# Mutating a minibinder against a DUF7336 domain-containing protein

The target was a DUF7336 domain-containing protein from Bacteroidota, possibly just one domain of it: MKTVFILHHSYELEEYEETKLIGAYSTREQTELAINRLKDKNGFKYRPDAFEISEYELDQDNWTEGFATMTTIQVKSKNDTWITVQAECLPNNQYQICELYENDLLGEFKHLDIVECEEKENDLFAVKLISKSDTQSRNDER

The starting binder was a helical minibinder of 74 residues: MSRSEREAFRRRQALIDRAYNLLYNAGQPPSRLAQKQLERRFRRLVREGEDAGLLDDFTRRRLRFLYERVFGRR

The predicted pose of the binder on its target:
Amino acid sequence: MKTVFILHHSYELEEYEETKLIGAYSTREQTELAINRLKDKNGFKYRPDAFEISEYELDQDNWTEGFATMTTIQVKSKNDTWITVQAECLPNNQYQICELYENDLLGEFKHLDIVECEEKENDLFAVKLISKSDTQSRNDER
Amino acid sequence: MSRSEREAFRRRQALIDRAYNLLYNAGQPPSRLAQKQLERRFRRLVREGEDAGLLDDFTRRRLRFLYERVFGRR
Repeated sequence: MKTVFILHHSYELEEYEETKLIGAYSTREQTELAINRLKDKNGFKYRPDAFEISEYELDQDNWTEGFATMTTIQVKSKNDTWITVQAECLPNNQYQICELYENDLLGEFKHLDIVECEEKENDLFAVKLISKSDTQSRNDER
Repeated sequence: MSRSEREAFRRRQALIDRAYNLLYNAGQPPSRLAQKQLERRFRRLVREGEDAGLLDDFTRRRLRFLYERVFGRR
């Protein structure tokens, strides 16, 4: 098992975050020596508590799941009104409904259904069912 | 609903959408710094919303739900 230590100096200003990647080191001791070399230099001396040591195992994934790009779409409720829900953006103008907060308001198009949308005045409206969710065989946490 | 009210509604939804995109995928930050950076970005989103007058009670509840889900206190 091999580890590497990554050193940053990171702090928040009013309008933005300032983060510097300082280096990668074979041991925590080497990393702390690097801090000692910088702590009295201009800028660093004013924020000595902004040094951050991060330890990683080599050849180990730290992101092991996929990710979703989320957007807002409009779907019909069970009361035939348009409601706003969250959805994952998919290729080819498709969207998978991800409405965990108010899912009991959904009408024809349900949580995890994949729909096609039409854009109107910068809003996306679900107009066509592409794929119905399989509620028993689908992984609910996905 | 008036045009102005619909525009305000859209802006609130866009704020919530930005928060979802920031936090939905963030369940396992790989380091303490990554977690701090995520929280800093979320707090800036909330500040932007407040400065723009977008934080009605509904929007505050949705953002609080997301915050507690990711950064949770016992």

The site spanned several target strands and loops, mixing acidic side chains with aromatic and other nonpolar ones. The binder's first helix lay by the target's Met70 and Gln86, its second by Glu12, Glu17 and Glu52, and its third by Tyr101.

Every structure and binding effect described here was a computational prediction, not a measurement. Each mutant was made from, and compared with, the parent sequence, meaning the best binder so far.

## Asp17 to Asn, Arg44 to Ile

Asparagine in place of Asp17 and isoleucine in place of Arg44 produced looser predicted binding. In the parent, Asp17 of the first helix rested against the target's Thr71. Arg44 of the second formed a salt bridge with the target's Glu12 and hydrogen bonds to the backbone at Leu13, Glu15 and Tyr16, which isoleucine's side chain cannot do. The mutant could not be placed reliably, and both mutations were dropped.

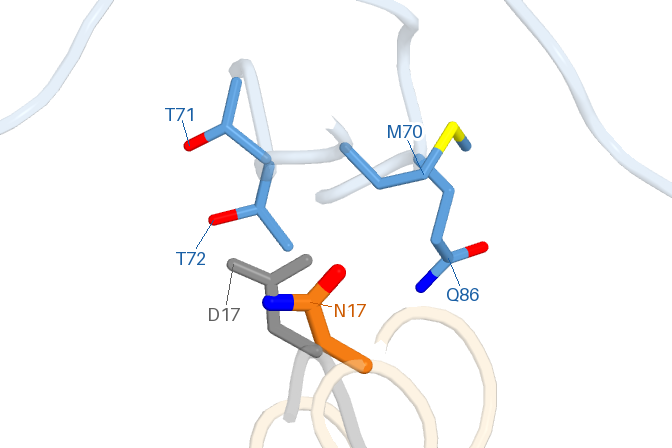
Asparagine in place of Asp17 near target Met70, Thr71, Thr72 and Gln86, with the old side chain gray, the new one orange and target residues blue. These views use one predicted model apiece and draw its polar contacts as dashes; the description keeps to bonds found in a majority of the models.

## Gln28 to His, Gln37 to Tyr, Arg40 to Asn

Histidine in place of Gln28, tyrosine in place of Gln37 and asparagine in place of Arg40 suggested poorer predicted binding. Gln28, in a loop, had no lasting contact. On the second helix, Gln37 had hydrogen-bonded to the target's Glu17 and Thr19, while Arg40 bonded to Ser10 and paired with Glu17. Disturbing this polar network may have been costly, but the mutant's position was uncertain. The parent stayed.

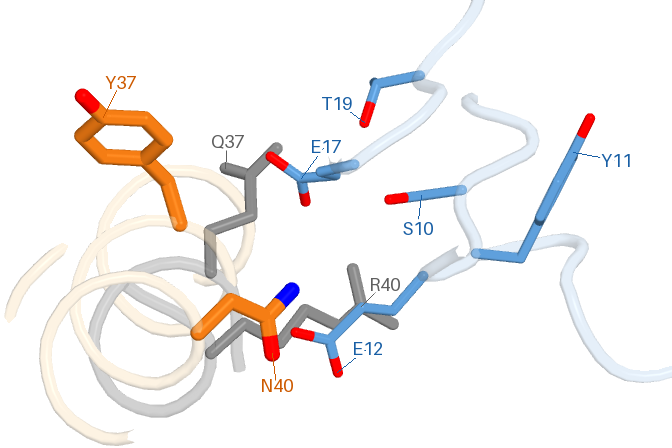
Tyrosine in place of Gln37 and asparagine in place of Arg40, overlaid on the parent's pose near target Ser10, Glu17 and Thr19.

## Arg40 to Tyr

The mutant with tyrosine in place of Arg40 was predicted to bind less strongly. No dependable binding arrangement emerged. Tyrosine can donate a hydrogen bond but, like asparagine, offers no positive charge to the target's Glu17, which plausibly explained the loss. Arginine was retained.

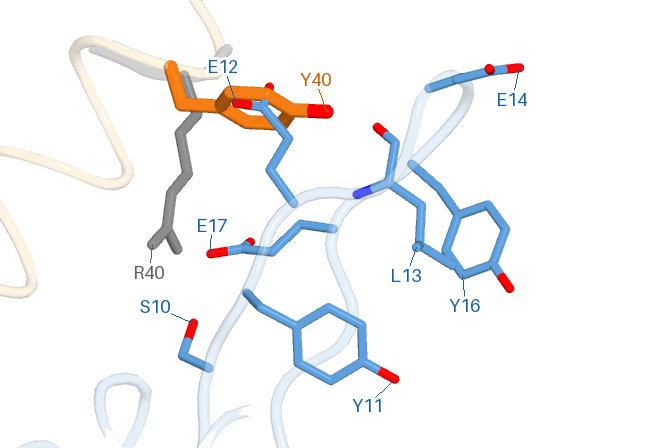
Tyrosine in place of Arg40, overlaid on the parent's pose near target Ser10, Tyr11, Glu12 and Glu17.

## Arg44 to Ile

Isoleucine in place of Arg44, this time alone, left a weaker predicted binder, again with no trustworthy placement. The target's Glu12 and nearby backbone apparently needed a long, charged hydrogen-bond donor. This mutation could therefore have accounted for the first mutant's result, and it was discarded.

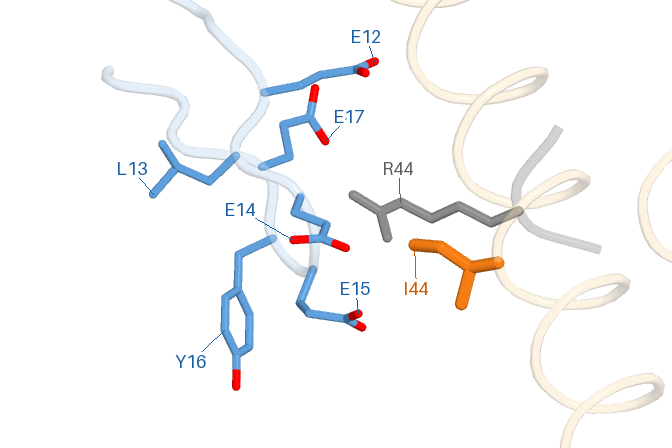
Isoleucine in place of Arg44, with target residues Glu12 through Glu17.

## Asp17 to Asn, Ala26 to Lys, Gln28 to Pro

Asparagine in place of Asp17, lysine in place of Ala26 and proline in place of Gln28 produced tighter predicted binding. Asn17, whose amide can donate hydrogen bonds, engaged the target's backbone at Met70 and Thr71. In the loop, where alanine had found no steady partner, Lys26 lay against the target's Glu65 and Phe67 and formed a salt bridge with Glu88. Pro28 held no contact.

The binder's Tyr24 and Asn25 lost interactions with the target's Ala68, but the new contacts seemed to outweigh this. No mutation could take sole credit, and all three entered the parent sequence.

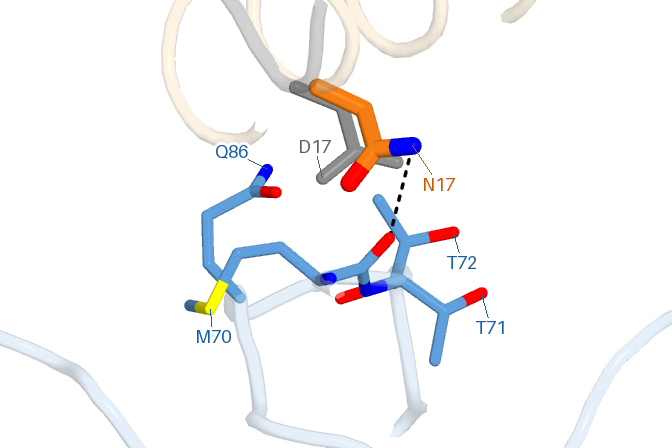
Asparagine in place of Asp17 beside target Met70, Thr71, Thr72 and Gln86.

## Phe58 to Arg

Arginine in place of Phe58 suggested better predicted binding. On the third helix, phenylalanine had only grazed the target's Glu102, whereas arginine formed a salt bridge with it. The binder's Ile16 also came against the target's Gln86. The gain probably came from giving a carboxylate a complementary partner, and Arg58 was carried forward.

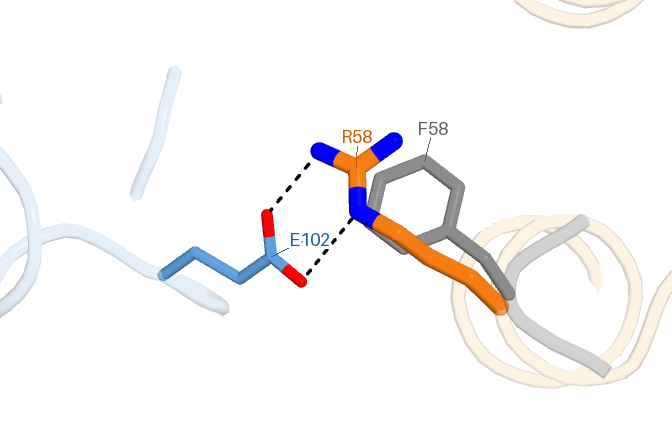
Arginine in place of Phe58 beside target Glu102.

## Tyr20 to Lys, Ser31 to Gln

The mutant with lysine in place of Tyr20 and glutamine in place of Ser31 was predicted to bind far less strongly. Tyr20 of the first helix had lain against the target's Met70 and Gln86, and a flexible, charged chain may have replaced its ring poorly. Ser31, in the loop, had only brushed the target's Ser54 and Tyr56. The mutant's contacts could not be established, and neither mutation was kept.

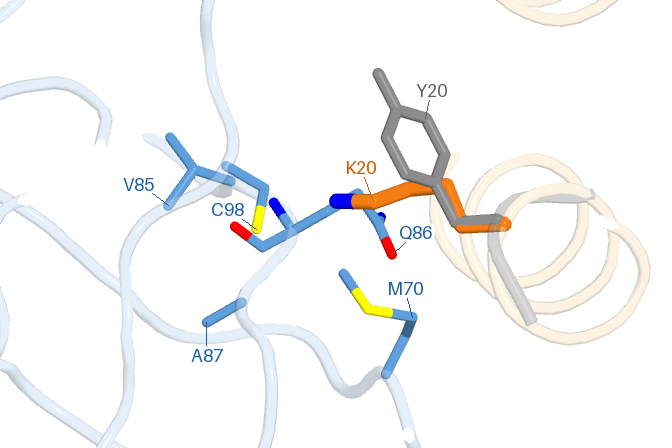
Lysine in place of Tyr20, overlaid on the parent's pose near target Met70, Gln86 and Cys98.

## Asn17 to Gln, Tyr20 to Val, Pro30 to Thr

Glutamine in place of Asn17, valine in place of Tyr20 and threonine in place of Pro30 left a much weaker predicted binder. Asn17 had bonded to the target's Met70 backbone and Gln86, and Pro30 had sat against the target's Tyr56 and Asn62. A longer amide, a lost ring or a more flexible loop could each have hurt, but no reliable complex was available to tell. The parent stood.

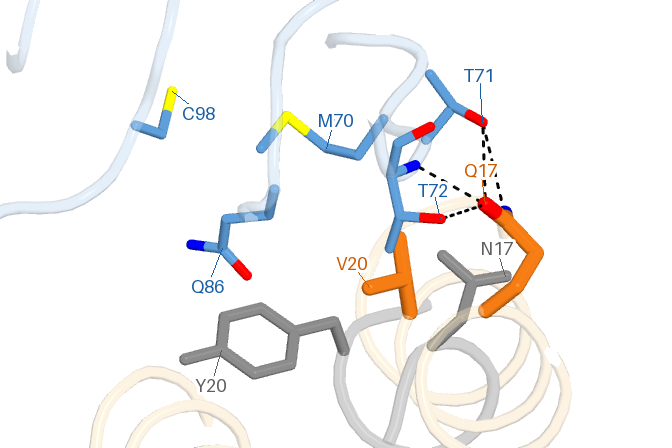
Glutamine in place of Asn17 and valine in place of Tyr20, near target Met70, Thr71 and Gln86.

## Asn17 to Asp, Tyr24 to Phe, Arg61 to Glu

Aspartate in place of Asn17, phenylalanine in place of Tyr24 and glutamate in place of Arg61 produced much looser predicted binding. Asp17 bonded to the target's Thr72 instead of Met70 and Gln86. Phe24 preserved the loop's contacts with the target's Met70 and Cys98 and added Arg142. On the third helix, Glu61 touched the target's Tyr101 but lost arginine's hydrogen bond. Extra negative charge may have suited this acidic target badly, and the mutant was set aside.

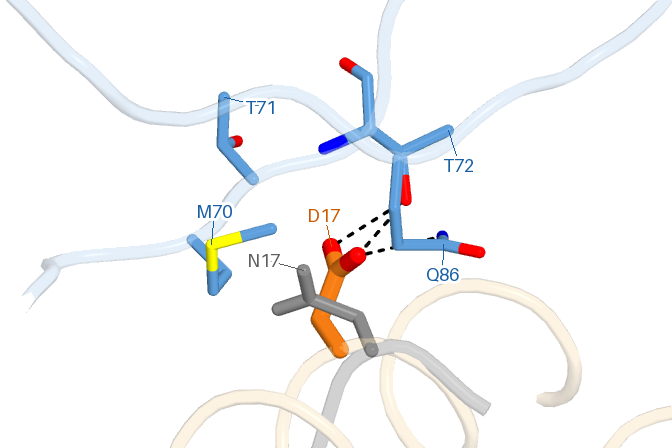
Aspartate in place of Asn17 beside target Met70, Thr71, Thr72 and Gln86.

## Asp51 to Arg, Phe65 to Arg

Arginine in place of both Asp51 and Phe65 suggested better predicted binding. On the second helix, Arg51 paired with the target's Glu15, where aspartate had lacked a partner. On the third, Arg65 kept phenylalanine's contacts with the target's Leu100 and Tyr101 and added a hydrogen bond to the Leu100 backbone, showing how arginine can both cover a surface and bond to it.

The binder's Tyr20 also reached the target's Leu100, while binder Arg69 let go of target Glu141. Either mutation might have helped, and both joined the parent sequence.

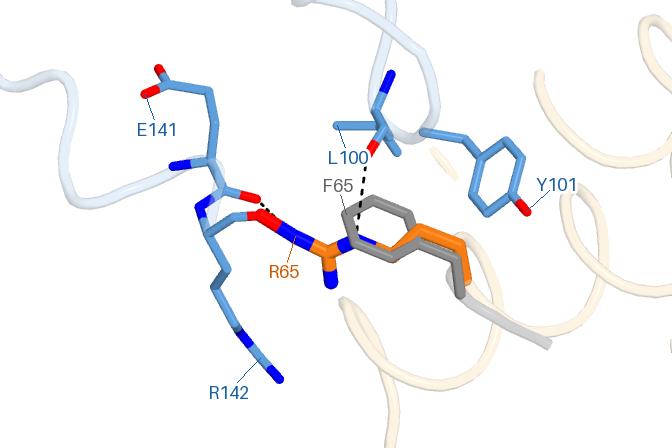
Arginine in place of Phe65 near target Leu100 and Tyr101.

## Lys26 to Ala, Arg73 to Asp

The mutant with alanine in place of Lys26 and aspartate in place of Arg73 was expected to bind far less strongly. Alanine gave up the salt bridge with the target's Glu88 and the contacts with Glu65 and Phe67, although the binder's Asn25 regained its hold on the target's Phe67 and Ala68. Arg73, in the tail, had scarcely met the target's Arg142, and aspartate made no stable contact. Losing lysine was the likelier cause, though reversing the tail's charge may have contributed. Both mutations were dropped.

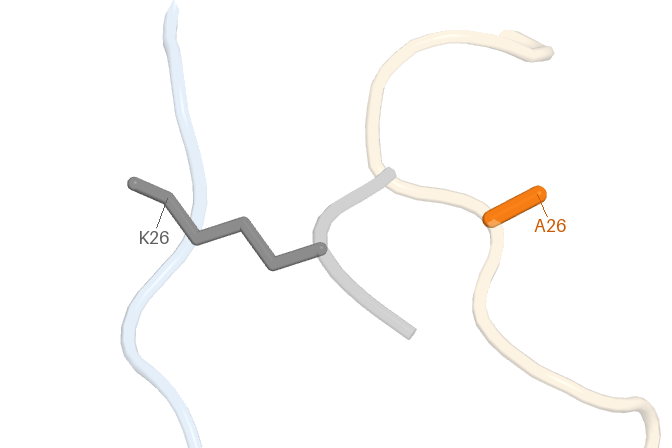
Alanine in place of Lys26, with the parent overlaid on the new pose and no target residue near enough to draw.

## Tyr20 to Trp, Gln37 to Leu, Arg65 to Asn

Tryptophan in place of Tyr20, leucine in place of Gln37 and asparagine in place of Arg65 left a much weaker predicted binder. Trp20 met the same target residues as tyrosine, so its contacts did not explain the result. Leu37 lost the hydrogen bond to the target's Glu17. The shorter Asn65 bonded to the target's Tyr101 but left Leu100, and the binder's Arg61 lost Tyr101. These losses may have added up, and the parent remained.

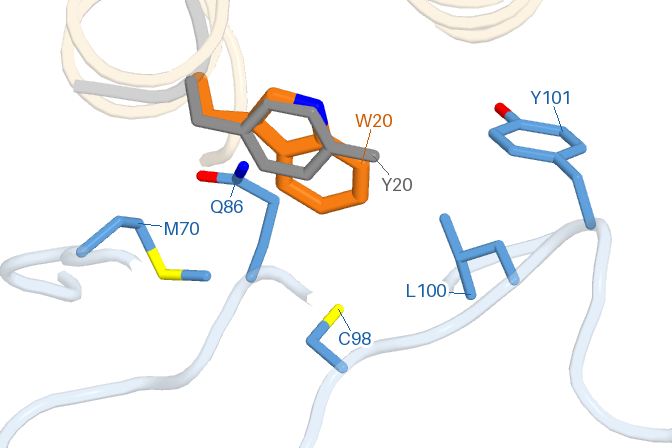
Tryptophan in place of Tyr20 among target Met70, Gln86, Cys98 and Leu100.

## Asn17 to Phe, Lys36 to Arg

Phenylalanine in place of Asn17 and arginine in place of Lys36 produced much looser predicted binding. Phe17 lay against the target's Met70, Thr71 and Thr72 without asparagine's hydrogen bonds, and the binder's Arg10 lost its salt bridge with the target's Asp123. Arg36, on the second helix, still paired with the target's Glu52, though less snugly. The ring may have unsettled the first helix, but its effect was not isolated. Neither mutation was kept.

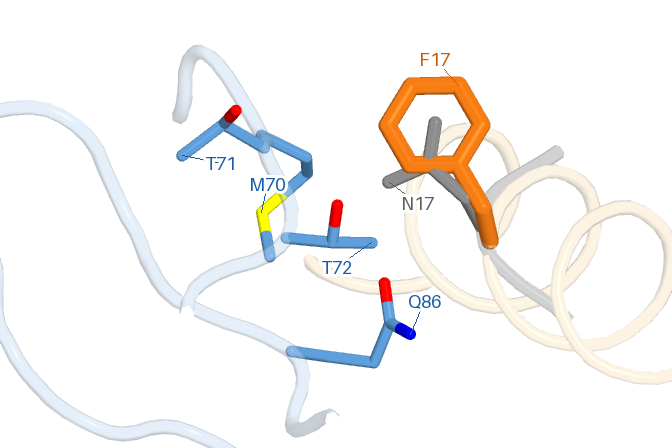
Phenylalanine in place of Asn17 beside target Met70, Thr71, Thr72 and Gln86.

## Lys36 to Leu, Arg61 to Val

Leucine in place of Lys36 and valine in place of Arg61 suggested far poorer predicted binding. These hydrocarbon side chains could supply neither the salt bridge to the target's Glu52 nor the hydrogen bond to its Tyr101. Either loss might have mattered, but the modelled arrangement was unreliable. The parent stayed.

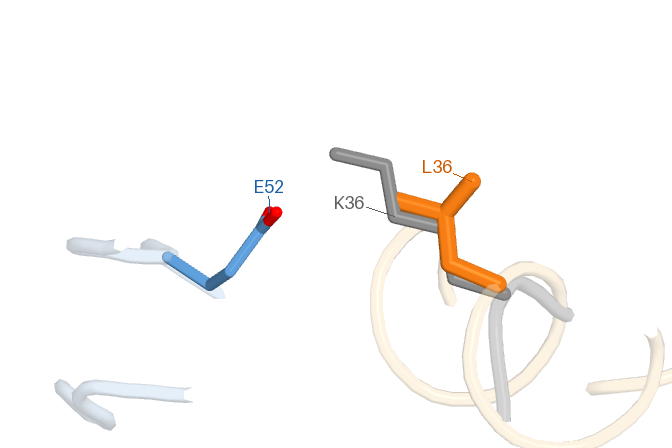
Leucine in place of Lys36, overlaid on the parent's pose near target Glu52.

## Tyr24 to Thr, Lys26 to Gln, Glu68 to Arg

The mutant with threonine in place of Tyr24, glutamine in place of Lys26 and arginine in place of Glu68 was predicted to bind far less strongly. Threonine offered less surface to the target's Met70 and Cys98, and glutamine offered no charge to its Glu88. Glu68 of the third helix had skimmed the target's Arg142, so arginine risked repulsion. With no credible placement these remained guesses, and the mutant was discarded.

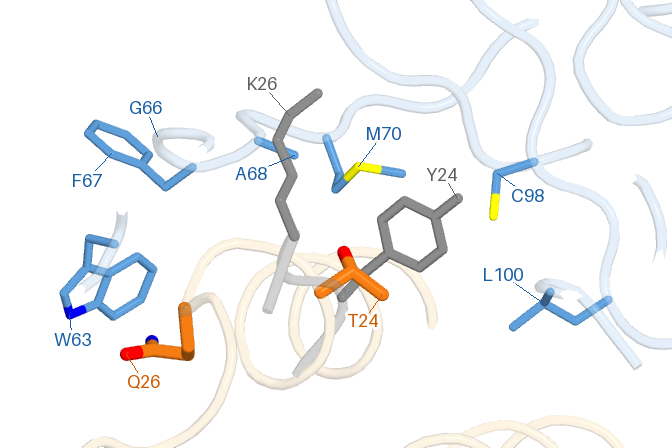
Glutamine in place of Lys26 and threonine in place of Tyr24, overlaid on the parent's pose near target Phe67, Met70 and Cys98.

## Lys36 to Arg, Arg47 to Met, Arg69 to Met

Arginine in place of Lys36 and methionine in place of both Arg47 and Arg69 left a much weaker predicted binder, whose position was unresolved. Arg47 of the second helix had been marginally near the target's Glu12 and Glu14, and Arg69 of the third had leaned on its Leu100. Reduced positive charge may have hurt, as might Arg36, now seen in two mutants predicted to be weaker. The parent was retained.

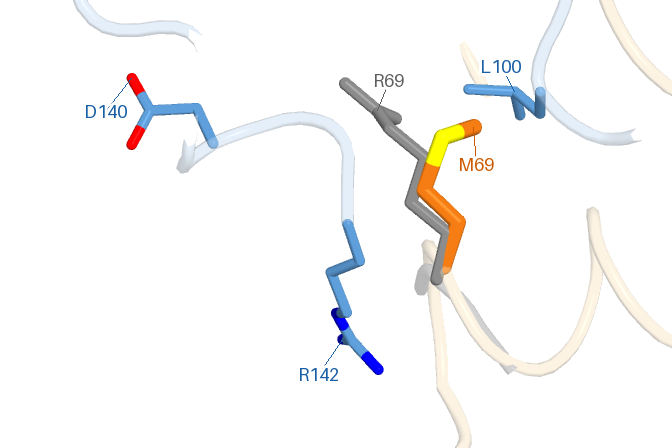
Methionine in place of Arg69, overlaid on the parent's pose near target Leu100, Asp140 and Arg142.

## The resulting binder

The best design carried Asn17, Lys26, Pro28, Arg51, Arg58 and Arg65. It was predicted to bind far better than the starting binder, with a confidently modelled interface.

Its sequence was: MSRSEREAFRRRQALINRAYNLLYNKGPPPSRLAQKQLERRFRRLVREGERAGLLDDRTRRRLRRLYERVFGRR

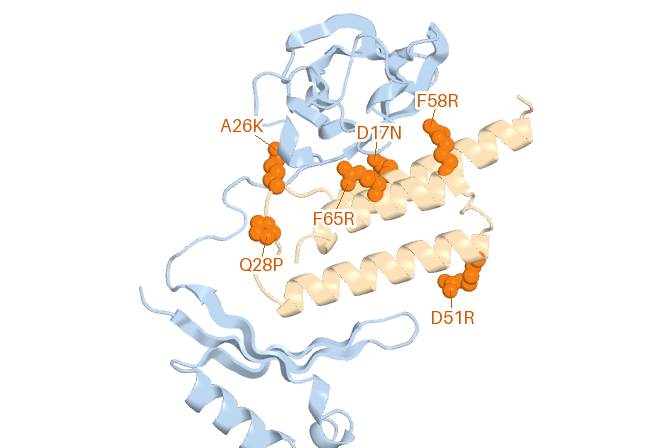
The whole final complex, with the target pale blue, the binder pale orange and side chains differing from the start as orange spheres.

## What the target wanted

The predictions favored long, basic side chains facing the target's carboxylates. Single mutants gave the clearest evidence, supporting binder Arg40 at target Glu17, Arg44 at Glu12 and Arg58 at Glu102. Combined mutations supported binder Lys26 at target Glu88, Lys36 at Glu52 and Arg51 at Glu15.

With less certainty, they favored binder amides at Asn17, for the target's Met70 backbone and Gln86, and at Gln37, for its Glu17. The binder's Tyr20 and Tyr24 rings covered the target's Met70 and Cys98, while binder Arg61 and Arg65 combined surface contact with hydrogen bonding around target Leu100 and Tyr101.

The changes to avoid, by these predictions, were replacing charged or hydrogen-bonding contacts with nonpolar groups, removing those rings and adding acidic residues. Positive charge alone was not enough: it appeared to help where it could reach a carboxylate or backbone oxygen while preserving the existing fit.